Designing an antibody Fv against a DUF5615 domain-containing protein

The target was a DUF5615 domain-containing protein from Bacteroidota.

Target sequence: MIALLFDENIHNGIIRAIRLRNPEIDILRVQDTLLKGKPDEAVLEYALQNRRVLITHDLNSIPPLLTHMHSQGKEHHGVVFVPTSLPIGQVIDDLILFAITGEPEDLKNQALYLPL

Starting Fv, with VH and VL each numbered sequentially: VH: QVQLVQSGAEVKKPGSSVKVSCKASGGSISSFIASWVRQAPGQGLEWMGWIFPKIGLENYAQKFQGRVIITADESSNTAYMELNSLKSEDTAVYYCAKSTRLRGTGLGISLFFAMEIWGQGTMVTVSS VL: DIVLTQTPLSLPVSLGDQASISCRSSQSVDDGPGFNRLHWYLQKPGQSPKLLIYKASNRASGVPDRFSGSGSGTDFTLKISRVEAEDLGVYFCSQVGHRFQSTFGAGTKLELK

Predicted structure:
């Protein structure tokens, strides 16, 4: 099972729905940590240390950051990109399926785009 | 290990429905993806859909959307496939299978599943 | 939908021959190293299908090393180095797509000459 770290921009309704349907999924929000307001690189470093996969809408700034980190030999624990155009019900279903069926290391140093 | 045992052969008339059962042993039906595949006589394999009872998700092949209903009963440890509005073209062996997470080491994503454990098949004959 | 095209549809062999079966997909099923979504099944006469090769090149448990899979992108191959009588049957390639939707090739019947 994969532990999730939700970026500040992810709609709270998604998080609430996942918690209602599958409370066993380990969810943390960036805004509920000491990372509130921190740069994306600090968020990715925290996720690596805590073996969490970052869930984000930021398809513009995070991909270049991952490329830059890779060029410096820096690791991350995985990123899931959620397009804002996806219906909220599909996002909820896909994230539950991803978290339940995945293993903690499956997405290390990789990116995944929804839909699954 | 998980084993899958299916219900017996059925003969049906056009326009009727069939409900095939798939009982799991050695594991819980709710803990894995149960897939349904059919094979018409002398033909290839055709995926129909799956259910994952633990998370309440299912998915159907477009061809069967609206005619197939896949369910599971945790108390009997059994999955079901119901096919409605039967036609002669629905004459086939119907299989259930456990879809196993593909363990990817390093670069693999375990979201890609193979059907590793299969039931014995259920022959459904649709004739007038 | 992704279409898988297998060639040949029938492959007559003598025991001890090498055999080669092709599977071509209408779209890439190779999402990068280690992400091949293509599998091979063997259905022996009167039996349920059995998983043979997963993720293009990995043998399932108990599968002899005379079986090998290869390929990437859209072009995949199953090879049998020395055909034995127990290898006769129908070989299917399969892919797993979005939301675990599966499709199968039409099959290749490996049969004695």
């Amino acid at each position: 099972m994969i532990a999730l770290l939700f970026d500040e921009n992810i709609h709270n309704g998604i998080i609430r729905a996942i918690r209602l349907r599958n409370p066993e999924i380990d969810i943390l929000r960036v805004q509920d940590t000491l990372l509130k307001g921190k740069p994306d690189e600090a968020v990715l470093e925290y996720a690596l240390q805590n073996r969490r996969v970052l869930i984000t809408h930021d398809l513009n700034s995070i991909p270049p950051l991952l490329t830059h980190m890779h060029s410096q030999g820096k690791e991350h624990h995985g990123v899931v990109f959620v397009p804002t155009s996806l219906p909220i019900g599909q996002v909820i279903d896909d994230l539950i399926l991803f978290a339940i069926t995945g293993e903690p290391e499956d997405l290390k140093n990789q990116a995944l785009y929804l839909p699954l | 290990q998980v084993q899958l045992v299916q219900s017996g052969a059925e003969v049906k008339k056009p326009g009727s429905s069939v409900k095939v059962s798939c009982k799991a042993s050695g594991g819980s039906i709710s803990s894995f993806i149960a897939s349904w595949v059919r094979q018409a006589p002398g033909q290839g394999l055709e995926w129909m859909g799956w259910i994952f009872p633990k998370i309440g998700l299912e998915n159907y092949a477009q061809k069967f959307q609206g005619r197939v209903i896949i369910t599971a009963d945790e108390s009997s440890n059994t999955a079901y496939m119901e096919l409605n509005s039967l036609k002669s073209e629905d004459t086939a062996v119907y299989y259930c299978a456990k879809s196993t997470r593909l363990r990817g080491t390093g670069l693999g994503i375990s979201l890609f599943f193979a059907m590793e454990i299969w039931g014995q098949g259920t022959m459904v004959t649709v004739s007038s | 939908d992704i279409v898988l095209t297998q060639t040949p549809l029938s492959l007559p062999v003598s025991l001890g021959d090498q055999a080669s079966i092709s599977c071509r997909s209408s779209q890439s099923v190779d999402d990068g190293p280690g992400f091949n979504r293509l599998h091979w099944y063997l259905q022996k006469p009167g039996q349920s299908p059995k998983l043979l090769i997963y993720k293009a090149s990995n043998r399932a448990s108990g599968v002899p090393d005379r079986f090998s899979g290869s390929g990437s992108g859209t072009d995949f191959t199953l090879k049998i180095s020395r055909v034995e009588a127990e290898d006769l049957g129908v070989y299917f390639c399969s892919q797993v797509g979005h939301r675990f939707q599966s499709t199968f090739g039409a099959g290749t019947k490996l049969e004695l000459k």

All structures and binding effects here were computed, so experiments might show something different.

The first design was VH F52->Y + VL F35->L + VL R99->L. VH F52 had packed against target L97, I100 and T101, and VL F35 against target Q110. VL R99 had formed a salt bridge with target D94 and a backbone hydrogen bond with target L116. There was reason to expect much weaker binding from these edits. No reliable pose emerged, although losing the charge pair was one plausible cause.

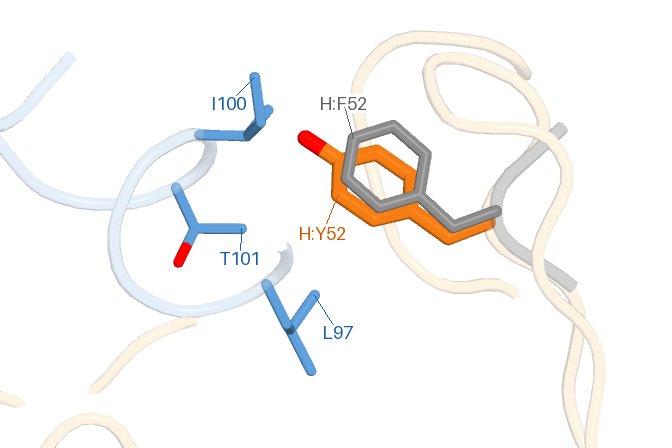
VH F52->Y beside target L97, I100 and T101, with the old side chain gray, the new one orange and target residues blue. These views use one predicted model apiece and draw its polar contacts as dashes; the text counts only contacts that most of the models share.

In VH I55->T + L57->R + R101->K, the old side chains had lain against target I96, L97 and I100 (VH I55), target D93 (VH L57) and target E103 (VH R101, which also hydrogen-bonded to the target T101 backbone). The predicted hold on the target became far looser. The complex could not be modelled with confidence, but polar replacements may have suited the nonpolar patch poorly.

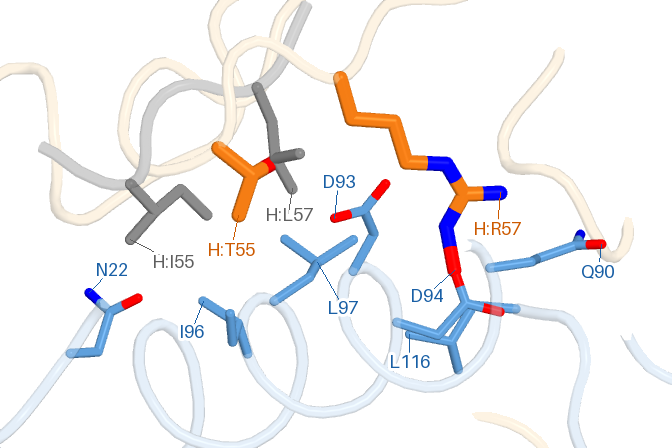
VH I55->T + L57->R near target D93, I96 and L97.

VH F52->L + L111->Y altered the contact with target L97, I100 and T101, along with a leucine resting on target F98. The complex was predicted to form less readily. With no dependable pose, neither edit could be singled out.

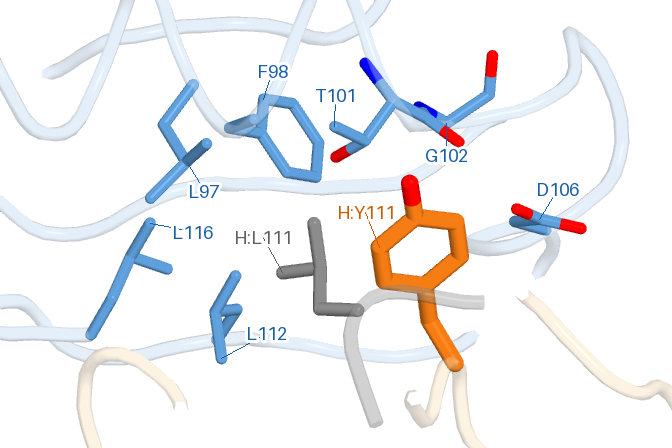
VH L111->Y, laid onto the parent's pose, near target F98, T101 and G102.

VH I55->V + I109->L + L111->F exchanged nonpolar residues that had touched target I96, L97 and I100, target L107, and target F98, respectively. Compared with the parent, predicted affinity was about unchanged. VH F111 reached target I2, F98 and G102, while VH V55 lost target L97 and VH L109 made only glancing contacts. Gains and losses may have cancelled, and the parent was retained.

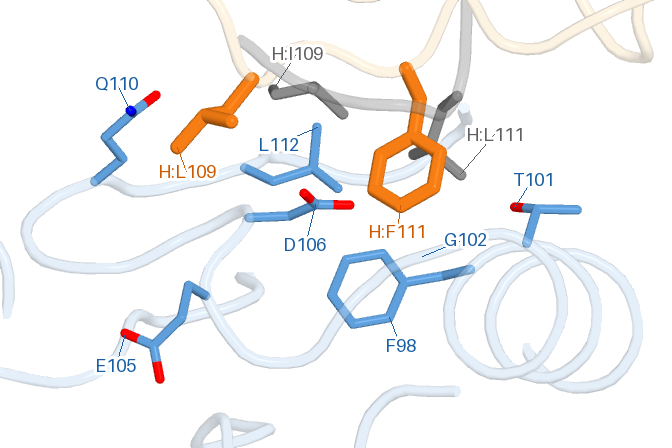
VH L111->F + I109->L near target F98, G102 and Q110.

Next came VH G104->F + VH L107->Q + VL H98->W + VL F100->L. VH G104 had lacked steady contacts, and VH L107 had grazed target Q110. VL H98 had packed and hydrogen-bonded against target L116, and VL F100 had lain on target L97. The modelled interaction kept roughly the parent's strength. In a shifted pose, VH F104 covered target F98, T101, G102 and L116, but VH L111, VH F113 and both edited VL positions lost contact to varying degrees. The new ring apparently replaced existing packing, and the edits were dropped.

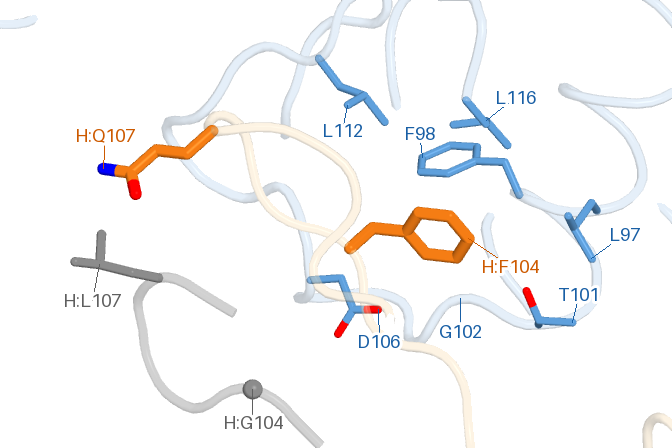
VH G104->F + L107->Q, with the old binder laid onto the new pose, near target F98, T101 and L116.

VH F52->V + VH L107->Q + VL R99->Y changed the ring on target L97, I100 and T101, the leucine skimming target Q110, and the arginine paired with target D94. Weaker binding was expected. The pose was uncertain, though a smaller side chain and a missing charge could each have contributed.

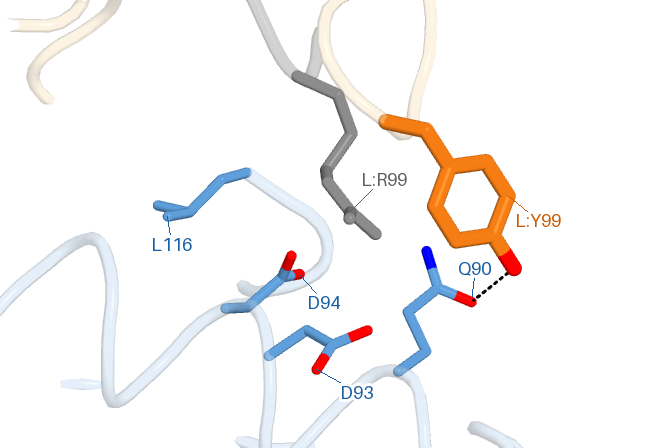
VL R99->Y near target D93, D94 and L116.

VH R101->N + VH G104->L + VL F100->T replaced a hydrogen-bond donor to the target T101 backbone, a glycine without steady contacts, and a ring on target L97. The computed grip was much looser. No trustworthy pose was found, but threonine would presumably cover a leucine less well than phenylalanine had.

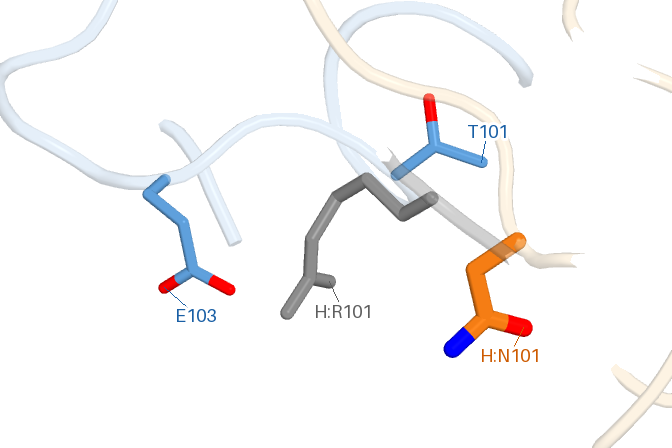
VH R101->N near target T101 and E103.

In VH I55->A + G108->N, the isoleucine had packed on target I96, L97 and I100, while the glycine had brushed target D106 and Q110. The complex was predicted to form more readily, and this design became the parent. VH A55 touched the target only lightly, VH N108 made no steady contact, and VH R101 lost its hydrogen bond. However, the VH K54 backbone now bonded to target N22, and VH L57 reached target L97. The smaller residue may have let the loop settle closer, although neither edit was tested alone.

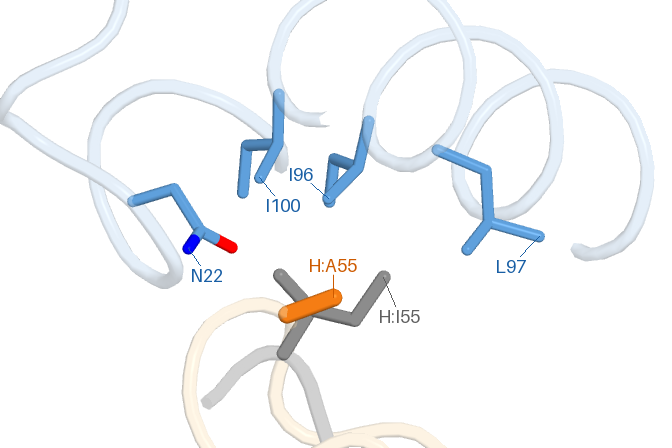
VH I55->A near target N22, I96, L97 and I100.

The following design was VH A55->V + VH G106->F + VH F112->L + VL R99->H. VH A55 had grazed target R21, N22, I96 and I100, VH G106 and F112 had no steady partners, and VL R99 now paired with target D93. Predicted affinity fell below the parent's. VH V55 packed on target I96 and I100, and VL H99 hydrogen-bonded to target Q90, but the salt bridge was gone. That loss possibly outweighed the new contacts.

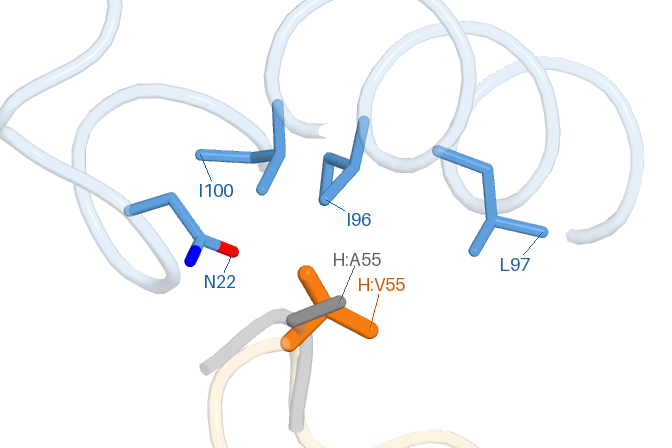
VH A55->V near target N22, I96 and I100.

VH A55->T + VL R99->E changed the alanine beside target I96 and I100 and the arginine paired with target D93. The modelled interaction lost a great deal of strength. No credible pose remained, but a glutamate facing target D93 and D94 would probably be repelled.

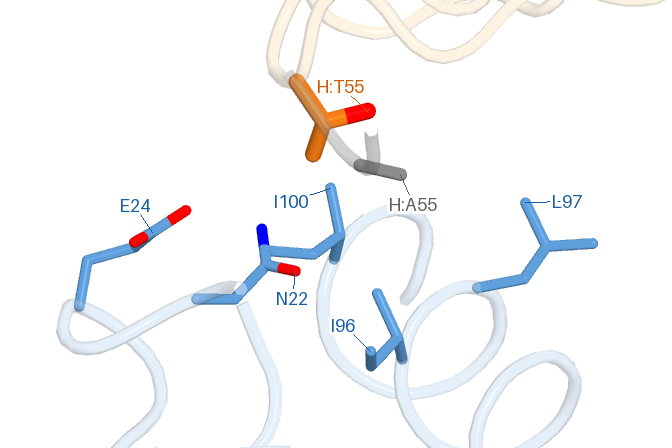
VH A55->T near target N22, I96 and I100.

In VH L57->P + I109->L + F112->N, the leucine had packed on target D93 and L97, the isoleucine on target L112, and the phenylalanine on nothing consistently. There were grounds to expect far weaker binding. The pose was unresolved. Proline restricts the backbone and may have distorted CDR-H2.

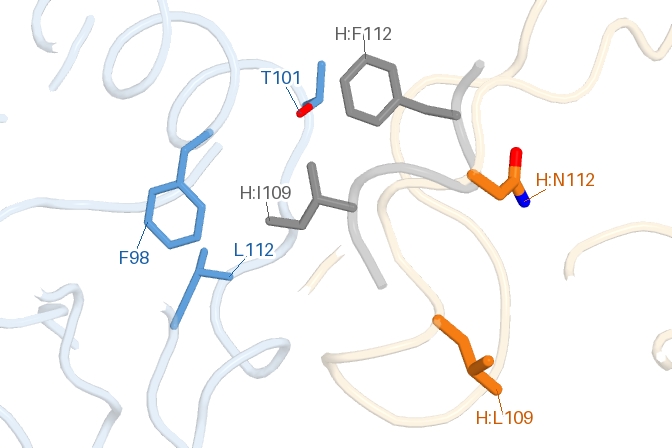
VH I109->L + F112->N, laid onto the parent's pose, near target F98, T101 and L112.

Of the residues in VH A34->V + L57->I + F112->I, only the leucine had steadily touched the target, at D93 and L97. The predicted hold was looser. VH I57 kept only target D93, but VH I33 picked up target L97 and new backbone hydrogen bonds appeared, so the contacts did not explain the loss.

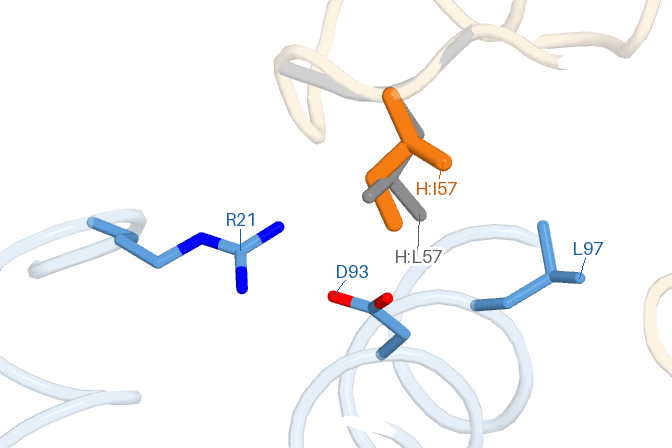
VH L57->I near target R21, D93 and L97.

Another design combined VH F52->L + VH G106->I + VH I109->L + VL F100->I. VH F52 had covered target L97, I100 and T101, VH G106 had no steady partner, VH I109 had met target L112, and VL F100 had met target L97 and L116. The complex was predicted to form about as readily as before, and the parent stayed. VH L52 kept the same partners and VL I100 kept target L97, suggesting that aliphatic side chains could serve at both positions.

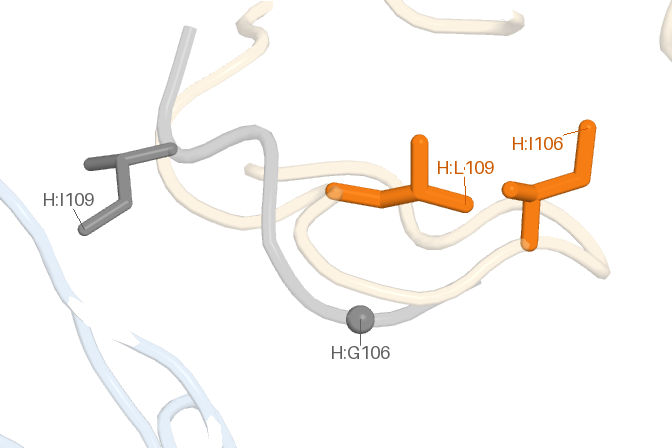
VH I109->L + G106->I, with the old binder laid onto the new pose and no target residue close enough to be drawn.

In VH P53->R + L57->I + I109->L + L111->F, VH L57 had touched target D93 and L97, and VH I109 target L112, while the other two lacked steady contacts. Predicted affinity rose, making this the new parent. The edited side chains gained no contacts, but the VH A55 backbone bonded to target R21 and VH R101 regained its bond to target T101. Removing the proline may have relaxed CDR-H2, though no design isolated that edit.

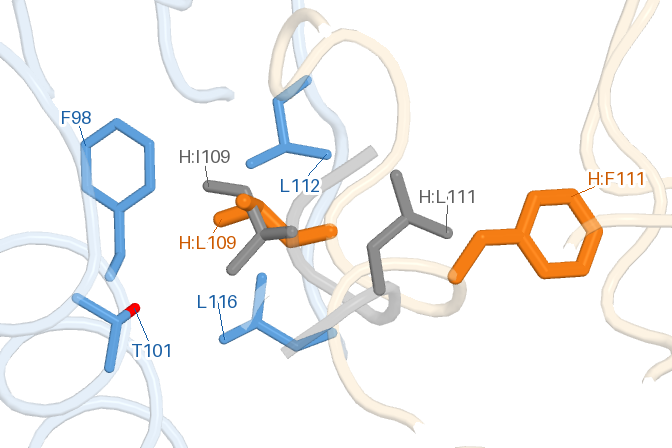
VH I109->L + L111->F near target F98, T101, L112 and L116.

VH T100->S + T105->K + F111->W changed three residues with no steady target contact. The modelled interaction gained strength over the parent, and the edits were carried forward. VH W111 packed against target I2, F98, G102, D106, L112 and L116 and hydrogen-bonded to target T101, while the other two remained out of contact. The broad indole, with its NH donor, probably filled this largely nonpolar site better, although the accompanying edits might have helped indirectly.

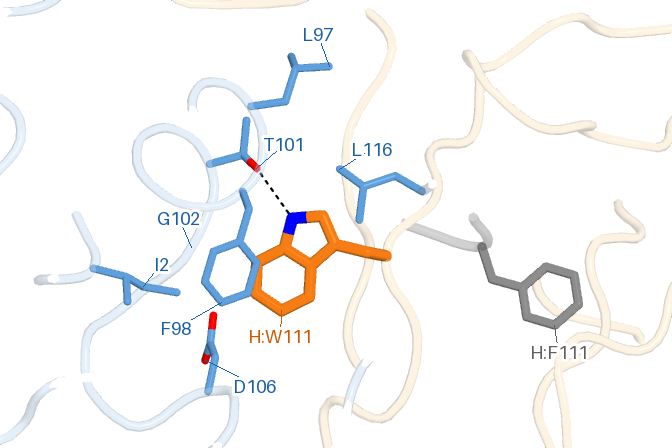
VH F111->W, with the old binder laid onto the new pose, near target I2, F98, T101 and L116.

VH R103->I + VL F100->W replaced an arginine salt-bridged to target D106 and a ring on target L97 and L116. There was reason to expect weaker binding. VL W100 kept both partners and added a hydrogen bond to the target L116 backbone, whereas VH I103 only grazed target D106. The lost charge pair seemed the likelier cause.

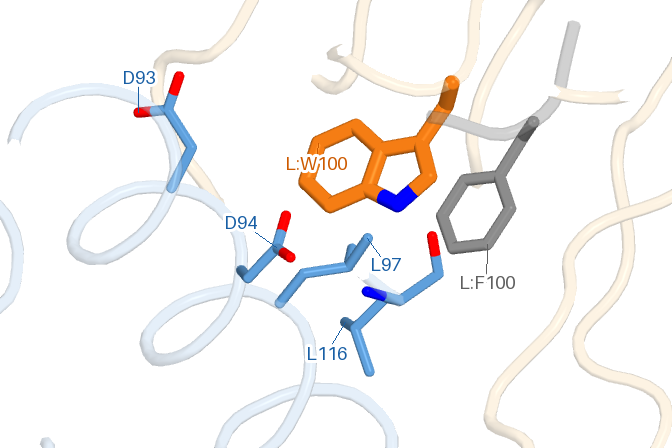
VL F100->W near target D93, D94, L97 and L116.

The best design carried VH P53->R + I55->A + L57->I + T100->S + T105->K + G108->N + I109->L + L111->W, with VL unchanged. It was predicted to bind far better than the starting Fv, through a confidently modelled interface.

Final sequence: VH: QVQLVQSGAEVKKPGSSVKVSCKASGGSISSFIASWVRQAPGQGLEWMGWIFRKAGIENYAQKFQGRVIITADESSNTAYMELNSLKSEDTAVYYCAKSSRLRGKGLNLSWFFAMEIWGQGTMVTVSS VL: DIVLTQTPLSLPVSLGDQASISCRSSQSVDDGPGFNRLHWYLQKPGQSPKLLIYKASNRASGVPDRFSGSGSGTDFTLKISRVEAEDLGVYFCSQVGHRFQSTFGAGTKLELK

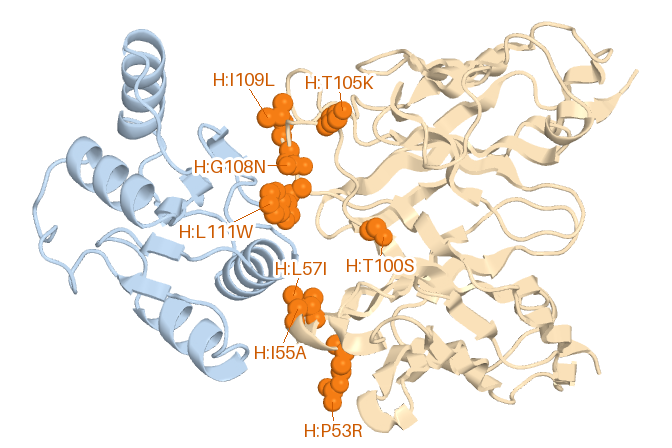
The whole final complex, with the target pale blue, the binder pale orange and side chains that differ from the start as orange spheres.

Overall, the predictions favored nonpolar cover for target L97, I100 and T101, supplied by VH F52, I57 and F113 and VL F100. They favored tryptophan at VH 111 for the site around target F98, and a small residue at VH 55, where the loop backbone bonded to target R21 and N22. Arginines suited the acidic residues, with VL R99 at target D93 and VH R101 and R103 at target D106, while VL H98 and R99 bonded to the backbone of the target's C-terminal end.

The predictions disfavored every design that replaced one of those arginines, as well as those with threonine at VH 55 or VL 100, or proline or arginine at VH 57. Because edits always came in groups, these preferences remained inferences about individual positions.